# Side-chain replacements in a nanobody against a PilZ domain-containing protein

How does a binder cover a surface where aromatic rings lie beside acidic and basic side chains? Burying the rings is generally favorable, but a charge that loses its water needs a polar partner in return. That is the problem at this site, formed by strands and loops of a PilZ domain-containing protein from Nitrospirota.

The target sequence: MNRHASTVRGSERSDEVTENERRGRRVDLSCRVFFFGKDDFEGEAVLVDVSTGGCQISTSETIAVGALLKLSIFLPDHKWPMRVDEVIVRWAQDGRYGIEFTSIRLAQRERLRALVMKGKG

The starting nanobody: DVQLVESGGGLVQAGGSLRLSCAASGFTFSDYVMYWGRQAPGKGREWVSFITGRGRGAAYASSVKGRFTISRDNAKNTLYLQMNNLKPEDTALYYCAKTDFIVAPDEDSWGQGTQVTVSS

All structures and binding outcomes here are computed estimates, and none has been measured. Numbering runs sequentially along each chain, not by an antibody scheme. We build each variant on the best design so far, the reference, and compare the two.

1. We begin in the nanobody's CDR2 with R to K at position 56. The starting design cannot be placed reliably on the target, so R56 has no assignable contacts. The replacement is predicted to be neutral. Placement remains uncertain, and the start stays as the reference.

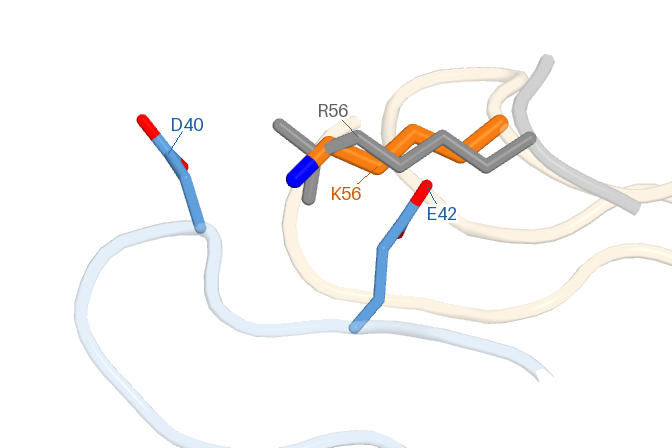
R to K at position 56 near target D40 and E42, with the old side chain gray, the new one orange and target residues blue. Throughout, dashed lines are the polar contacts of just the one model drawn; a bond that most other predictions lack is treated as absent in the text.

2. In CDR3, we replace I with N at 102 and A with G at 104, again without reliable prior contacts. The predicted gain is large, and this becomes the reference. The nanobody now has a credible placement, with N102 grazing target D85 and R105, and G104 grazing target R83 and R105. Such light contacts explain little; a more polar, flexible loop may suit this charged patch.

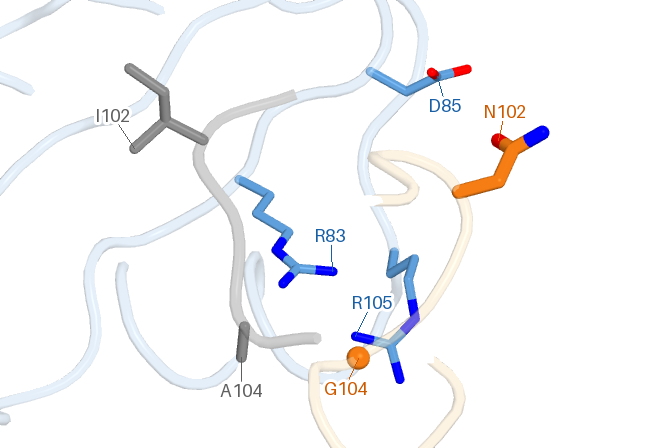
I to N at 102 and A to G at 104 near target R83, D85 and R105, with the old binder overlaid on the new pose.

3. Next come V to W at 33, in CDR1, and F to V at 50, in CDR2. V33 rests against target F36, and F50 against target F34, S72, F74 and P81. The calculation strongly disfavors the pair. W33 reaches more of the target, but V50 keeps only F34 and F74, and binder T52 and R56 lose contacts. Added bulk in one place apparently cannot make up for a missing ring in another.

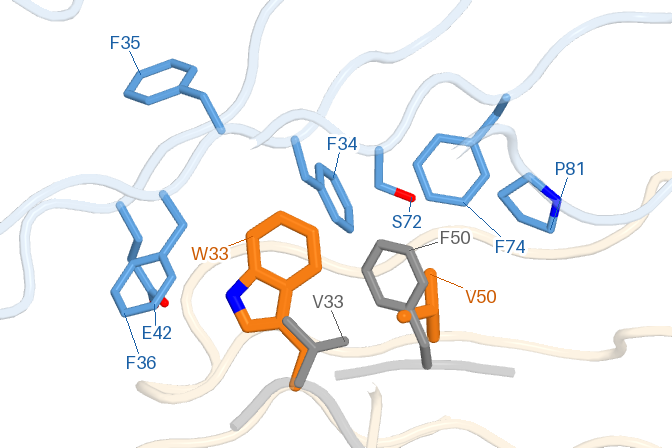
V to W at 33 and F to V at 50 among target F34, F36, S72 and F74.

4. We try R to K at 54, in CDR2, with G to K at 104. R54 lies against target D40 and E42, forming a salt bridge with D40; G104 skims target R83 and R105. The predicted effect is positive, and both replacements carry forward. Their own contacts are unchanged, while binder R56 gains a hydrogen bond to the target D40 backbone and binder F50 leaves target P81. The cause remains unclear.

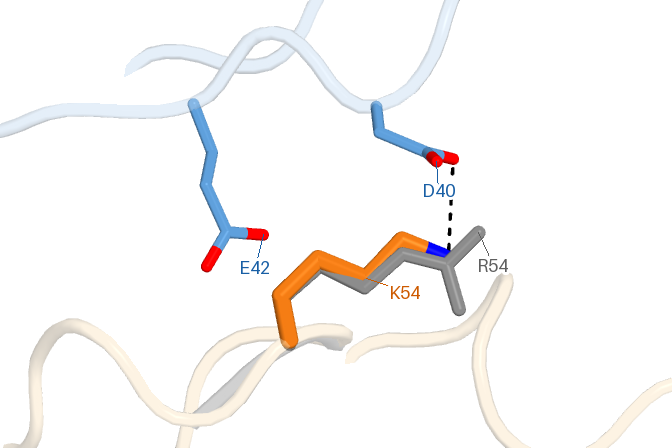
R to K at 54 beside target D40 and E42.

5. Now consider Y to H at 35, in CDR1, and D to E at 108, in CDR3. Y35 touches target W80 and hydrogen-bonds to target R83, with which D108 forms a salt bridge. We get a large predicted loss, and no dependable placement. Although the charge at 108 is preserved, the contacts around R83 may require exact side-chain lengths.

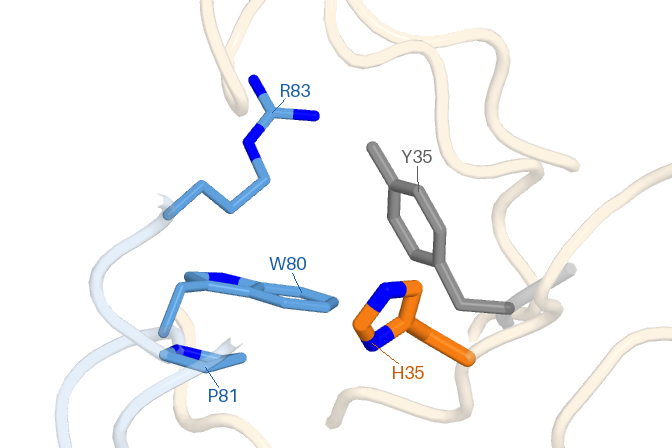
Y to H at 35 near target W80, P81 and R83.

6. In CDR2, we change T to H at 52 and G to L at 57. T52 contacts target F34 and F36 and hydrogen-bonds to target E42; G57 just brushes F34. This variant is predicted to be strongly deleterious. The complex can no longer be modelled confidently, perhaps because one or both larger side chains crowd the loop.

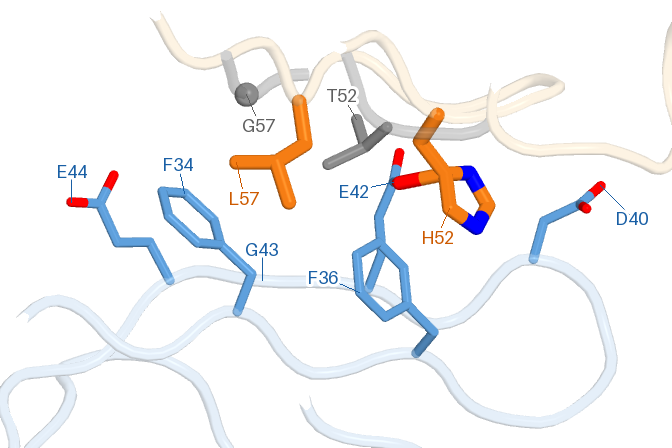
T to H at 52 and G to L at 57 near target F34, F36 and E42.

7. In CDR3, we change D to L at 100 and P to M at 105. The D100 backbone hydrogen-bonds to target R83, and P105 sits against target W80 and R83. The pair is expected to reduce affinity sharply. L100 hardly reaches R83, M105 retains only W80, and binder Y35 and T99 also lose their R83 contacts, suggesting a distorted loop.

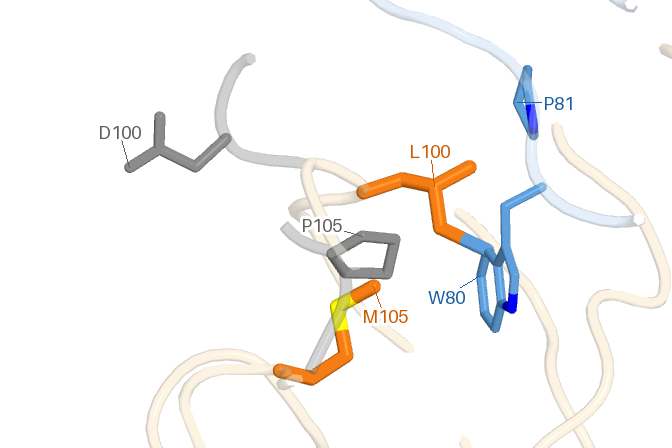
D to L at 100 and P to M at 105 near target W80 and P81, with the old binder overlaid on the new pose.

8. Next are T to S at 52 and G to K at 53. Both old residues hydrogen-bond to target E42, glycine through its backbone, and T52 also touches target F34 and F36. Predicted affinity is about unchanged, so the reference stays. Both bonds survive; S52 gives up the ring contacts while K53 gains F36, changes that may offset each other.

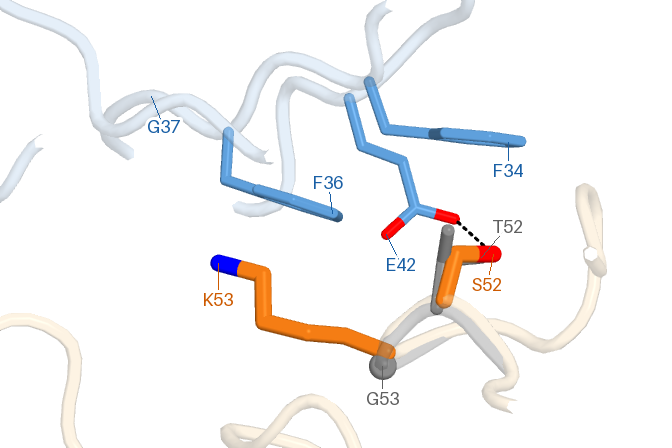
T to S at 52 and G to K at 53 beside target F34, F36, G37 and E42.

9. We replace T with N at 99, where threonine leans on target R83. The calculation shows no clear preference, and we keep threonine. N99 hydrogen-bonds to R83 instead, apparently an even trade.

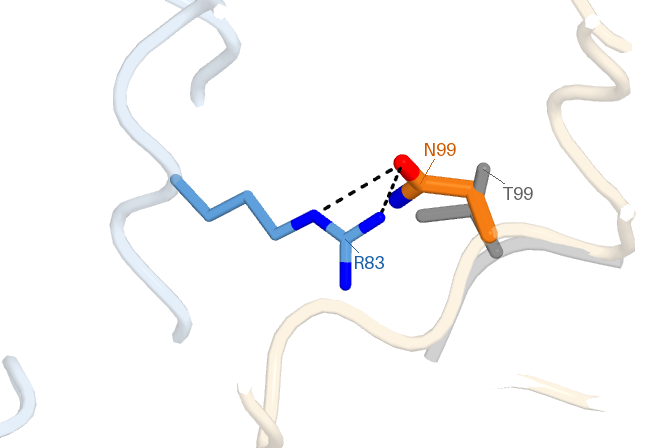
T to N at 99 beside target R83.

10. Now take F to R at 50 and R to Y at 56. F50 covers target F34, S72 and F74; R56 bonds to the target D40 backbone and pairs with E42's charge. The predicted effect is strongly negative, leaving no trustworthy placement. Burying a charge among rings could be responsible, as could losing the salt bridge.

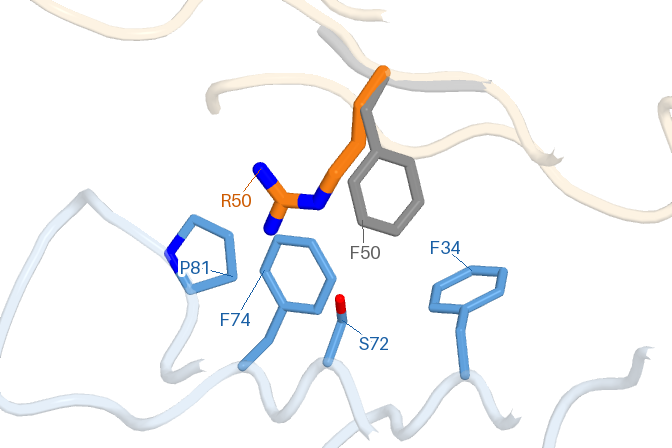
F to R at 50 near target F34, S72, F74 and P81, with the variant overlaid on the earlier pose.

11. We combine G to I at 57 with K to D at 104. G57 lightly touches target F34, as K104 does target R83 and R105. The calculation disfavors this variant. I57 now contacts target F34, E42 and G43, and D104 forms a salt bridge with R105 and a hydrogen bond with target Q108. However, binder Y35, F50 and G53 each lose an interaction, so the additions may come at the expense of the central fit.

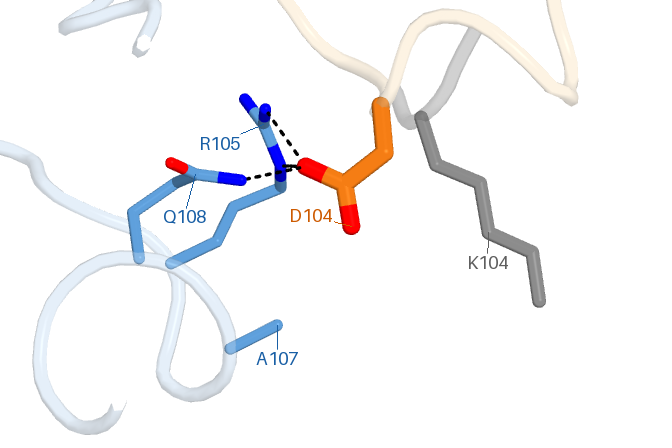
K to D at 104 near target R105, A107 and Q108.

12. We change G to R at 53, where glycine offers a backbone hydrogen bond to target E42. This is expected to enhance affinity and becomes the reference. R53 keeps that bond, adds a salt bridge to E42, lies against target F36 and hydrogen-bonds to the backbone of target G37, D39 and F41. Binder R56 loses contacts with E42, but arginine's several hydrogen-bond donors plausibly more than compensate.

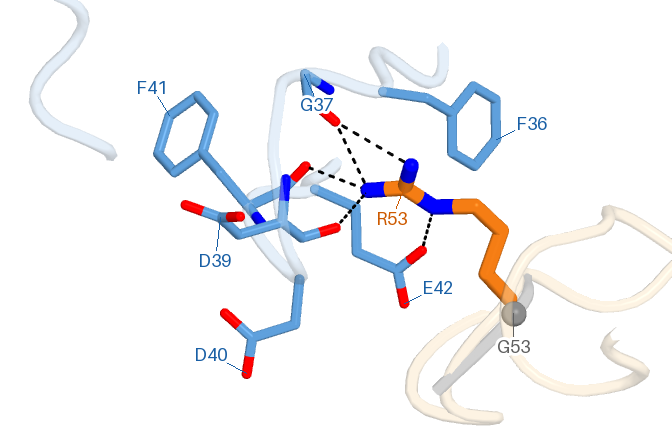
G to R at 53 among target F36, G37, D39, F41 and E42.

13. We pair F to R at 50 with R to K at 53. F50 meets target F34, S72 and F74, while R53 engages the target from F36 to E42. The predicted loss is large, and placement becomes uncertain. Suspicion falls mainly on R50, shared with variant 10, although lysine also cannot reproduce arginine's hydrogen-bond network.

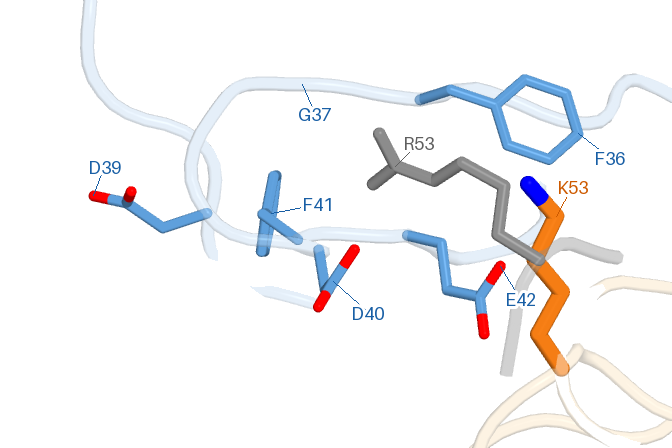
R to K at 53 among target F36, G37, D39, F41 and E42.

14. We replace P with D at 105, where proline nestles against target W80 and R83. The calculation strongly disfavors it. D105 forms a salt bridge with target R105, but binder D100 loses its bond to R83, and binder F101 and N102 leave target D85. Proline's compact, rigid ring probably supports the CDR3 shape, consistent with the methionine result in variant 7.

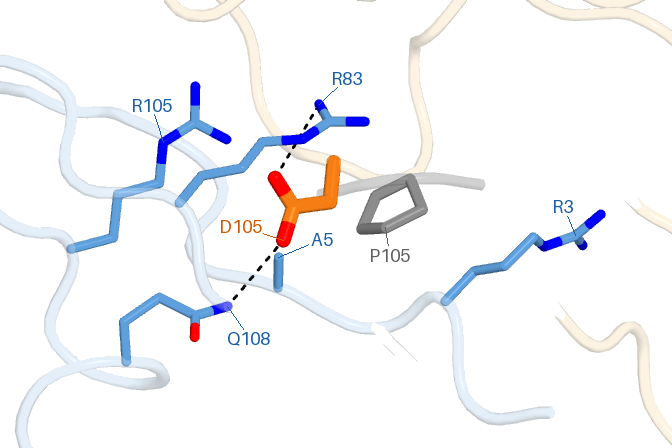
P to D at 105 near target R83, R105 and Q108, with the old binder overlaid on the new pose.

15. We change K to Y at 54 and F to D at 101. K54 contacts target D40 and E42; F101 spans target F36, K70, L71, R83 and D85. The pair is predicted to be highly deleterious. Y54 keeps most contacts, but D101 retains only K70, and binder D100 and P105 lose contacts with R83. Exchanging a broad ring for an acid near D85 is the likelier cause, though it is not isolated here.

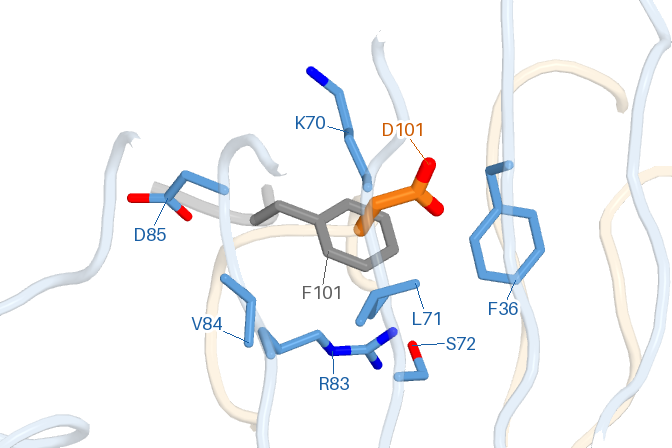
F to D at 101 among target F36, K70, L71, R83 and D85.

Variant 12 ranks best overall, with a confidently modelled interface and a large predicted gain over the start. Its net replacements are G to R at 53, R to K at 54, I to N at 102 and A to K at 104.

Its sequence: DVQLVESGGGLVQAGGSLRLSCAASGFTFSDYVMYWGRQAPGKGREWVSFITRKGRGAAYASSVKGRFTISRDNAKNTLYLQMNNLKPEDTALYYCAKTDFNVKPDEDSWGQGTQVTVSS

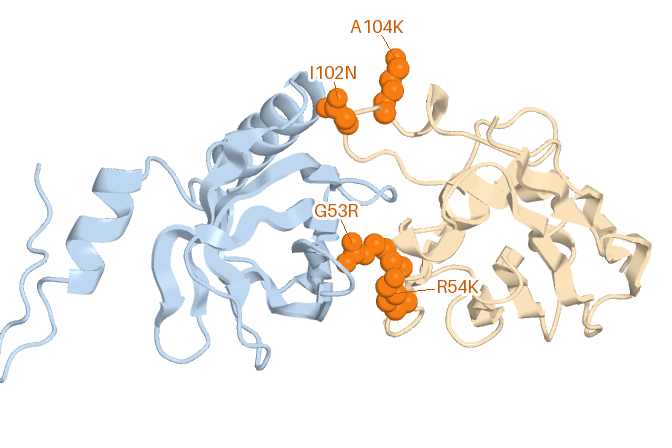
The final complex, with the target pale blue, the nanobody pale orange and side chains that differ from the start as orange spheres.

What, then, does this target want? Over its rings, the predictions favor aromatic partners: binder F50 on target F34 and F74, and binder F101 on target F36, with framework W47 and W110 against target W80. At the acidic stretch around target E42, they favor hydrogen-bond donors and positive charge, most clearly binder R53, alongside K54, R56 and a small hydroxyl-bearing residue at 52. Around target R83, they favor keeping binder Y35, D108 and P105, with T or N at 99 and, nearby, polar N102 and K104.

The predictions argue against an acid at binder position 105 and, from paired replacements only, against removing the rings at 50 and 101 or adding bulk at 33, 52 and 57. Even a new salt bridge brings no predicted benefit when the central contacts around target R83 are lost with it.